Researcher: The site on this bacterial protein, the cytotoxic translational repressor of a toxin-antitoxin stability system, mixes hydrophobic side chains with charged ones. How can a nanobody cover the former while accommodating the latter?

Target: MPAKVPPFKLQFETIFLESYSRLKPTEQKVIDKAVRRLTTNPRHPSLAIHKAKNAEGKYAEGGNDVFIAYASKSLRVTFEYGPKPGMIAFRNCGYHETCERKI

Starting nanobody: QVQLVETGGGLVQAGGSLRLSCATSGFTFDRYPMGWYRQAPGKERELVASIFSSGGTLYADSVKGRFTISRDNAKNTISLEMNSLKPDDTAVYYCNILGSRRLYGDNWGQGTQVTVSS

Structure prediction before any mutation:
Amino acid sequence: MPAKVPPFKLQFETIFLESYSRLKPTEQKVIDKAVRRLTTNPRHPSLAIHKAKNAEGKYAEGGNDVFIAYASKSLRVTFEYGPKPGMIAFRNCGYHETCERKI
Amino acid sequence: QVQLVETGGGLVQAGGSLRLSCATSGFTFDRYPMGWYRQAPGKERELVASIFSSGGTLYADSVKGRFTISRDNAKNTISLEMNSLKPDDTAVYYCNILGSRRLYGDNWGQGTQVTVSS
């Protein structure tokens, strides 16, 4: 049975947008690329997605799991699946330490 | 006080074209990803086209290849060029910050009606 093919419908949390707006244009470009990859192919190897171990998400659709993706060596995107099937809710973005402190 | 004003809608025959425009104010436009949404009667509002601060774009499968989103950071506007229109494209079209909810409040404009007749 073929897997459901992206693209996912997108939702962005307020914190994500605030963090995004504070990034430099070059950093925003890196985040934009990661978001586009997540919506079309979350299995892309460069994303290196893993589950956050000390965070609980809002949406049962994604098992209440929060995920972390690499946008680059230093930049991250956090997200969860949901609130409905076929949706990704982006939670935060930015440099690794800052982003995960407010996951 | 984010403001979003959509224009350019109208009645067209299937196969026709329209160009929508969105004038924005009240936020630092070039720092945010933007999108065009649409809502047909009885349906949920759906994102059909997105444009990021870097200029990268994403499209819903239903409009890919037919719609083109663009932004003009000098004028604080985004546009949606719609070609090969189908009756299923009939909806009120809205622009907004992608995923905007509480960052600047509930900002939806009046929208602009697009009606595609067969």

Modeller: All structures and binding outcomes here are computed predictions, not measurements. Numbering is sequential along each chain, not an antibody scheme. Mutated residues are always the binder's, and their contacts the target's. Each candidate modifies the incumbent, the best design so far.

Researcher: In CDR1, R31 hydrogen-bonds to target S21, L23 and Q28; in CDR3, G99 grazes F12. Does R31K/G99A improve, impair or maintain binding?

Modeller: It likely impairs it, and no reliable pose emerges. Lysine may not reproduce arginine's spread of hydrogen bonds.

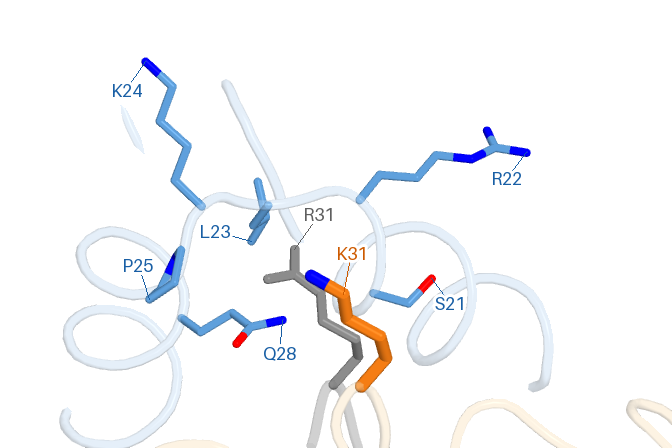
R31K near target S21, L23 and Q28, with the old side chain gray, the new orange and target residues blue. Each close-up shows one of several predicted models, with close polar atoms joined by dashes; the text goes by what most predictions agree on, which may be fewer bonds.

Researcher: CDR1's P33 rests on target L17 and Y20, and CDR2's L58 on R36. How would you classify P33Y/L58W?

Modeller: Strongly detrimental to predicted affinity. The pose is uncertain, but two large aromatics could crowd the target's helices.

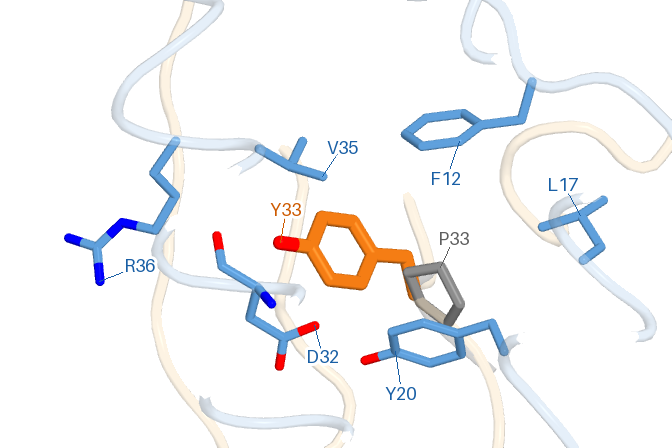
P33Y overlaid on the incumbent's pose, near target L17 and Y20.

Researcher: L58 meets target R36, and CDR3's L98 meets F12. Does L58F/L98I bind more tightly than the incumbent?

Modeller: No, predicted binding is weaker. Without a dependable pose, contacts cannot say which mutation is responsible.

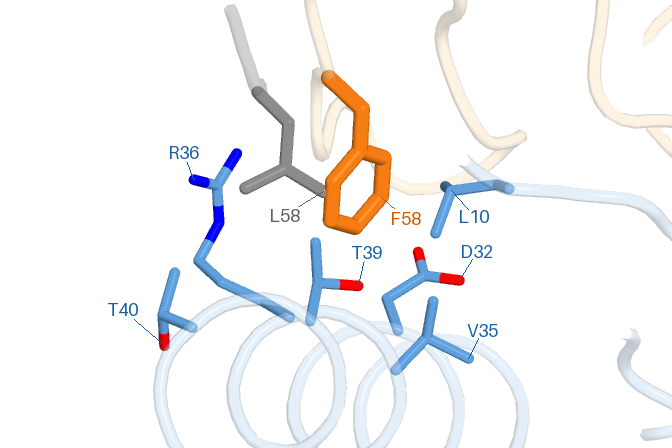
L58F near target R36 and T39.

Researcher: P33 and CDR2's S53 both touch target Y20. What does P33F/S53D do to the interaction?

Modeller: It is expected to loosen it greatly. The geometry is unresolved; phenylalanine may be too bulky, or target D32 may repel the aspartate.

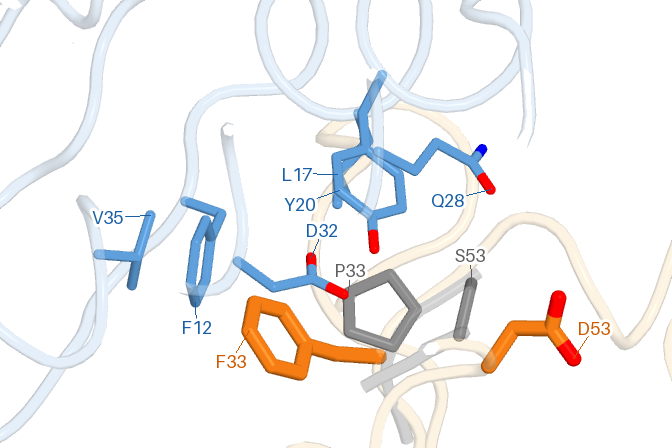
P33F/S53D overlaid on the incumbent's pose, near target Y20 and D32.

Researcher: P33 sits against target L17 and Y20, while CDR3's D106 has no lasting contact. Does P33L/D106T lose affinity?

Modeller: Yes, the predicted loss is large, with no trustworthy pose. Every larger replacement for P33 fares badly, suggesting limited room, though none comes alone.

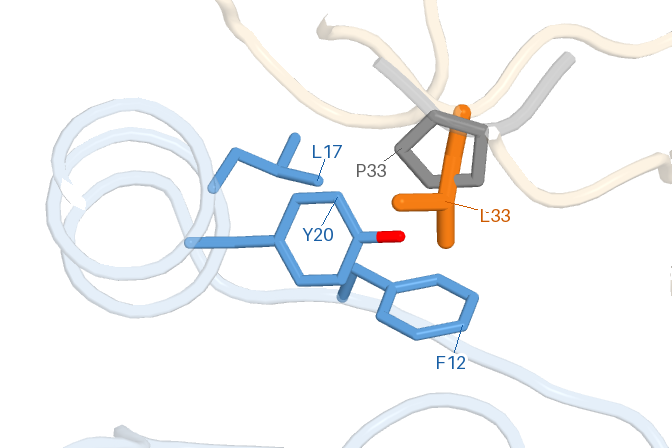
P33L near target F12, L17 and Y20.

Researcher: S53 lies against target Y20, and G99 brushes F12. Would S53R/G99L be an upgrade?

Modeller: No, a steep predicted downgrade. The new contacts are unclear, but either small residue may occupy a space too tight for its replacement.

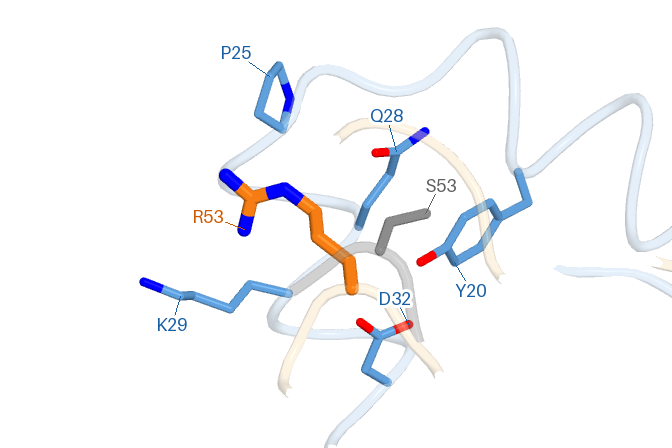
S53R near target Y20, Q28 and D32.

Researcher: CDR2's F52 covers target D32 and V35, and L58 contacts R36. What is your estimate for F52A/L58F?

Modeller: It likely impairs binding severely, leaving no credible pose. Removing the F52 ring probably leaves a gap over the helix.

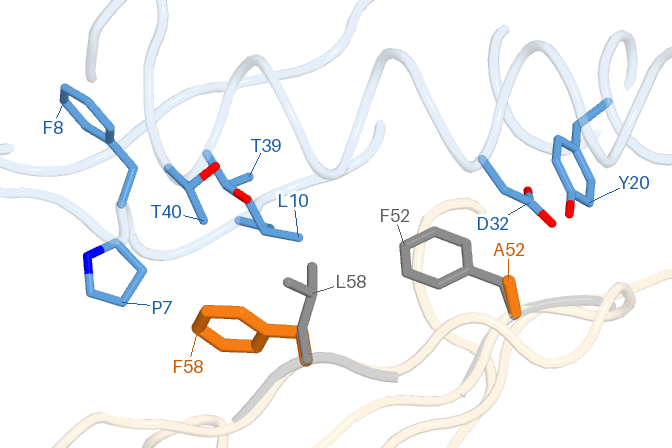
F52A/L58F overlaid on the incumbent's pose, near target D32 and T39.

Researcher: F52A/L103V removes that same ring and shortens CDR3's L103, which skims target E18. Enhancing, neutral or detrimental?

Modeller: Highly detrimental in the prediction, again without a settled pose. The shared F52A is the natural suspect, although it is never isolated.

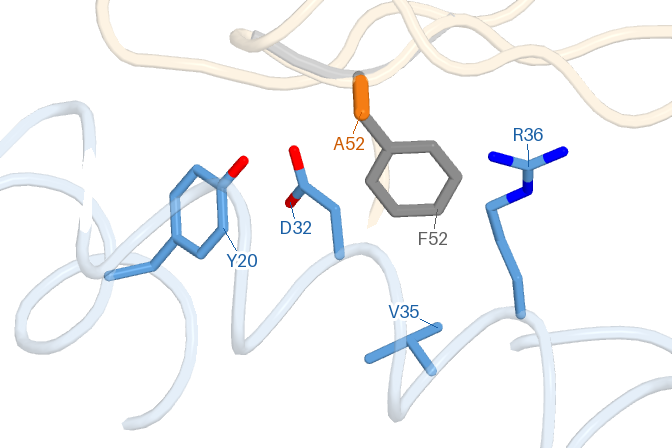
F52A overlaid on the incumbent's pose, near target D32 and V35.

Researcher: CDR1's Y32 leans on target L17 and S21, and L103 just reaches E18. Does Y32L/L103I bind more tightly?

Modeller: No, modelled binding is weaker and the placement uncertain. Leucine may cover this helix less well than a flat ring.

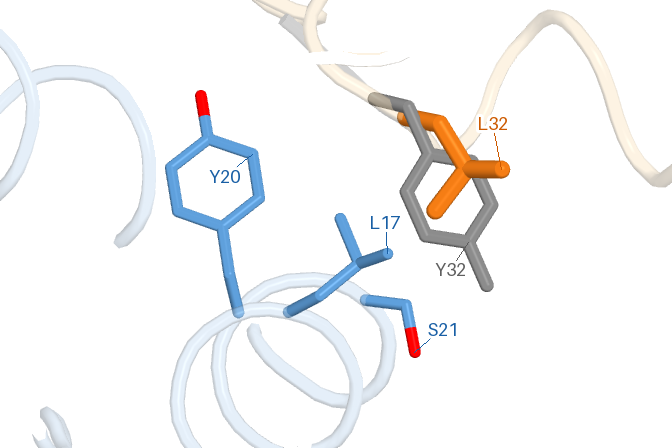
Y32L near target L17, Y20 and S21.

Researcher: S53 touches target Y20, while CDR3's S100 has no consistent partner. Say what S53R/S100D does.

Modeller: It loosens the predicted interaction sharply, with no reliable structure. Both S53R candidates fall far, hinting that arginine does not fit.

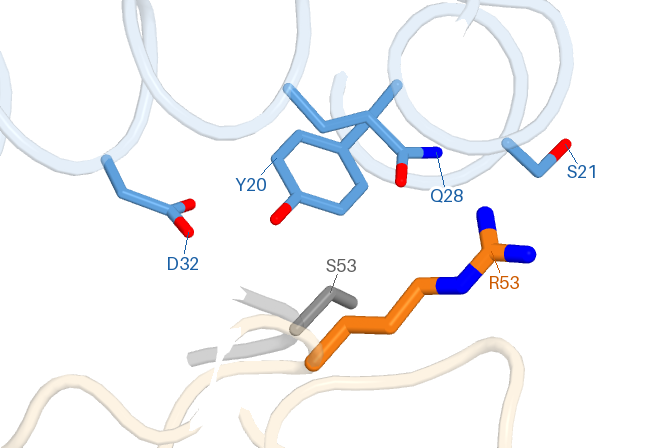
S53R near target Y20, S21 and Q28.

Researcher: R31 bonds to the backbone of target S21 and L23, and F52 covers D32 and V35. Does R31V/F52L lose affinity?

Modeller: Yes, a heavy loss is predicted. The pose is unresolved, but valine's side chain cannot hydrogen-bond and leucine offers less surface, so both could contribute.

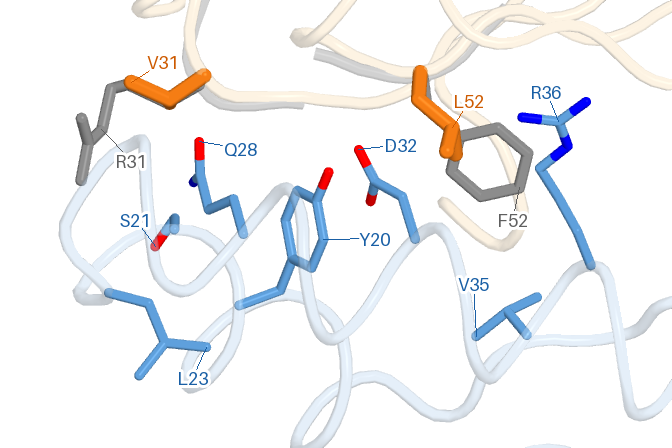
R31V/F52L overlaid on the incumbent's pose, near target S21, L23, D32 and V35.

Researcher: S53 contacts target Y20, and CDR2's G56 hardly reaches R36. Suppose someone swaps in S53A/G56L. An upgrade?

Modeller: Yes, a large predicted upgrade, and the new incumbent. A53 nestles against target Y20 and Q28, its backbone hydrogen-bonding to Y20. L56 lies across D32, K33 and R36, although binder I97 loses its packing against L17. Charged side chains have hydrocarbon stems, which leucine plausibly covers, while alanine keeps position 53 small. Either mutation could drive the gain.

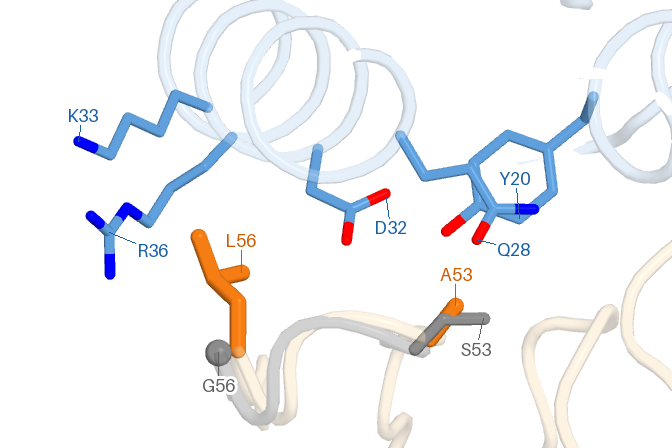
S53A/G56L near target Y20, Q28, D32, K33 and R36.

Researcher: In this incumbent, R31 keeps its hydrogen bonds, and L103 rests on target T14 and L17. Your estimate for R31Q/L103H?

Modeller: It likely impairs binding badly, with no dependable pose. Glutamine lacks arginine's reach and charge, and histidine may suit target L17 poorly.

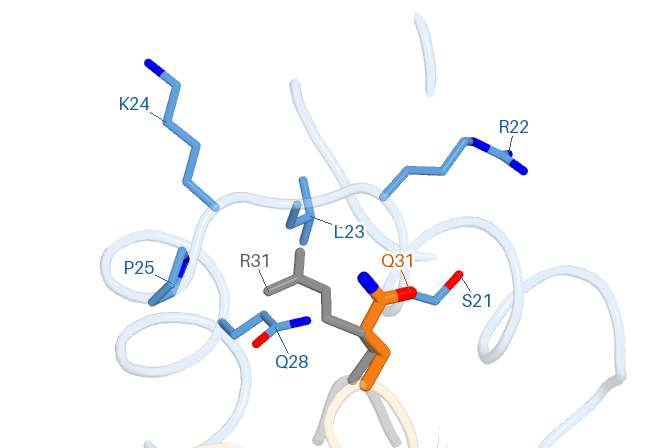
R31Q near target S21, L23 and Q28.

Researcher: R31 holds target S21, L23 and Q28, and L98 touches F12. How does R31H/L98F classify?

Modeller: Very detrimental to computed affinity. The contacts are uncertain; histidine may fall short of the target backbone, or phenylalanine may crowd F12.

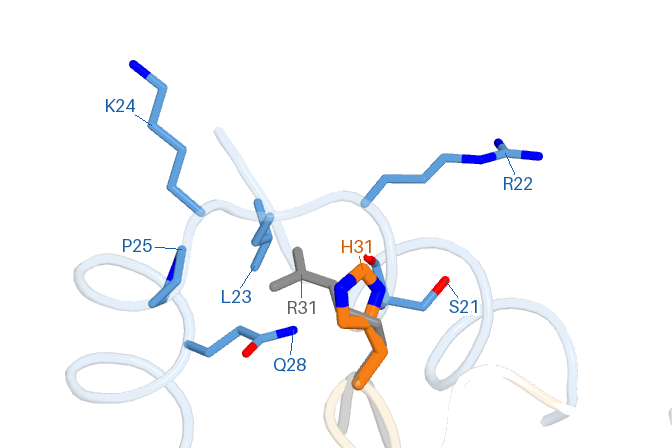
R31H near target S21, L23 and Q28.

Researcher: L56 spans target D32, K33 and R36, while CDR3's Y104 has no stable contact. Does L56I/Y104F bind more tightly?

Modeller: Yes, it is predicted to, and becomes the incumbent. I56 keeps the same partners, F104 has no steady one, and binder S54 gains packing against target D32. Isoleucine's branching may fit the helix better, but the contacts explain little.

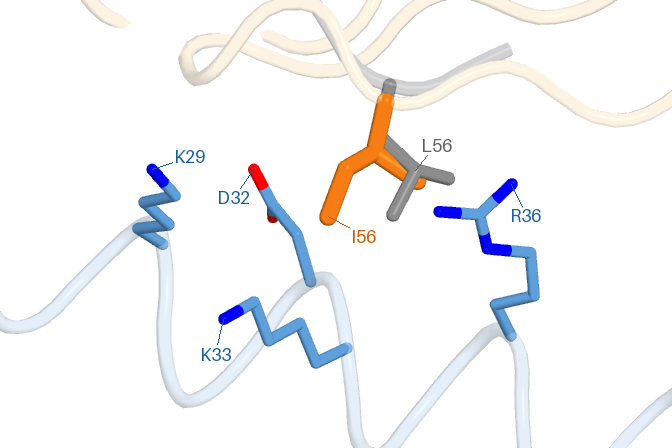
L56I near target D32, K33 and R36.

Researcher: L98 meets target F12, and L103 now covers T14, L17 and E18. What does L98I/L103G do?

Modeller: It tightens the modelled interaction and is carried forward. I98 reaches both L10 and F12, while G103 only brushes T14. Binder P33 gains contact with target F12; in the framework, L47 meets target L10 and E46 forms a salt bridge with target K9. Binder S54 loses its packing against D32.

Removing the leucine at 103 may let the nanobody settle against the target's strand. L98I also appears in an earlier losing candidate, so it cannot simply take the credit.

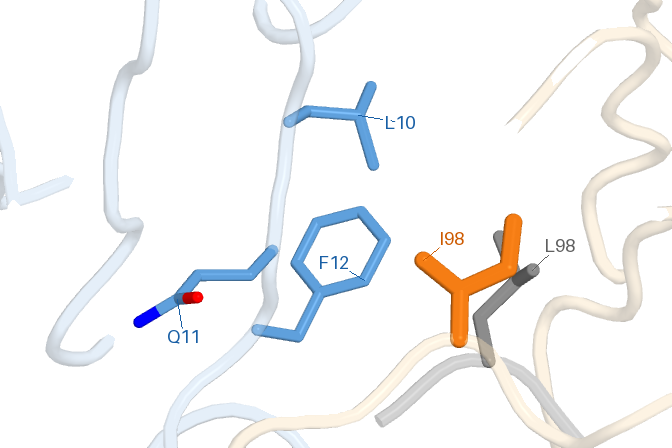
L98I near target L10, Q11 and F12.

Researcher: CDR3's I97 grazes target L17. S100 now lies against Q11 and E13, hydrogen-bonding to E13 and the F12 backbone. Does I97L/S100D lose affinity?

Modeller: Yes, predicted affinity drops. L97 has no lasting contact, and D100 keeps the backbone bond but puts negative charge beside target E13, probably causing repulsion. Also lost are the salt bridge to K9, one hydrogen bond from binder R31 to target Q28, and binder G99's backbone bond to F12.

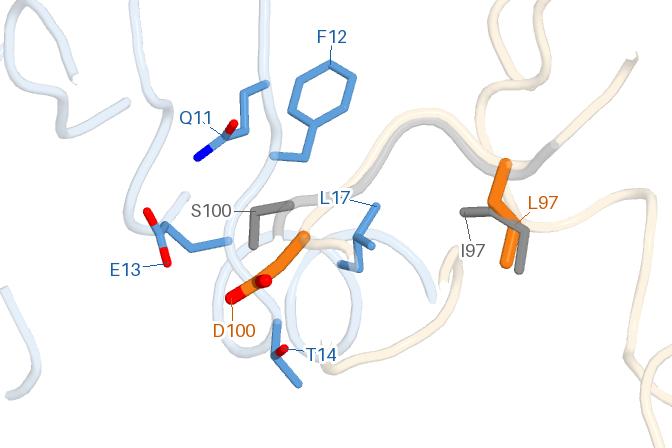
I97L/S100D near target F12, E13 and L17.

Researcher: R31 bonds to target S21, L23 and Q28, and I98 contacts L10 and F12. Would R31K/I98L be an upgrade?

Modeller: No, a predicted downgrade. K31 keeps the bond to L23 and its own backbone bond to Q28, but loses the side-chain bonds to S21 and Q28. L98 reaches only F12, and the contacts recently gained by binder P33, E46 and L47 disappear. Fewer hydrogen bonds and a poorer fit against the strand may both matter.

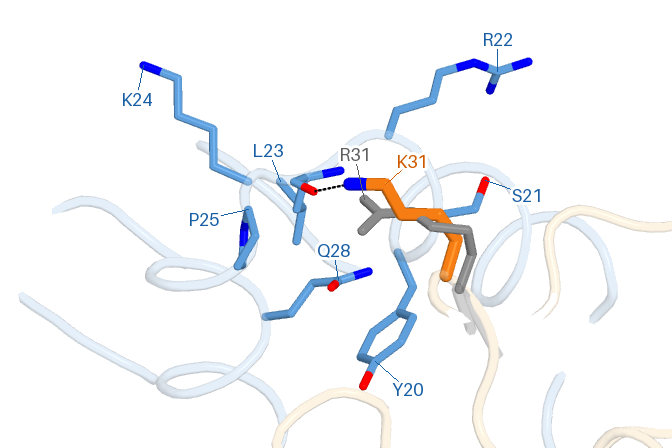
R31K near target S21, L23 and Q28.

Researcher: Which design is best overall?

Modeller: The incumbent carrying S53A/G56I/L98I/L103G/Y104F, which has a confidently modelled interface and is predicted to bind far better than the start.

Its sequence: QVQLVETGGGLVQAGGSLRLSCATSGFTFDRYPMGWYRQAPGKERELVASIFASGITLYADSVKGRFTISRDNAKNTISLEMNSLKPDDTAVYYCNIIGSRRGFGDNWGQGTQVTVSS

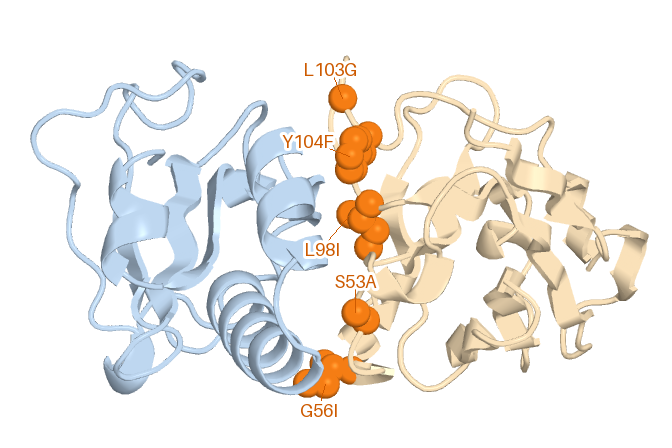
The final complex, with the target pale blue, the binder pale orange and side chains that differ from the start as orange spheres.

Researcher: What does this target want from a binder?

Modeller: The mutations come in pairs, so individual preferences are inferences. Against the target's helices, the predictions favor arginine at binder position 31 for multiple hydrogen bonds, aromatics at 32 and 52, compact proline at 33 and alanine at 53. Binder S54 hydrogen-bonds to target D32, and a branched hydrophobe at 56 covers target D32, K33 and R36.

Along the strand, they favor isoleucine at 98 against target L10 and F12, with binder G99 and S100 bonding to the F12 backbone. With glycine at 103, binder F104 covers target T14 and L17. Framework E44 and E46 pair with target K84 and K9, respectively.

The predictions argue against bulk at 33, large or charged residues at 53, removing the rings at 32 or 52, replacing R31, and placing an acid beside target E13.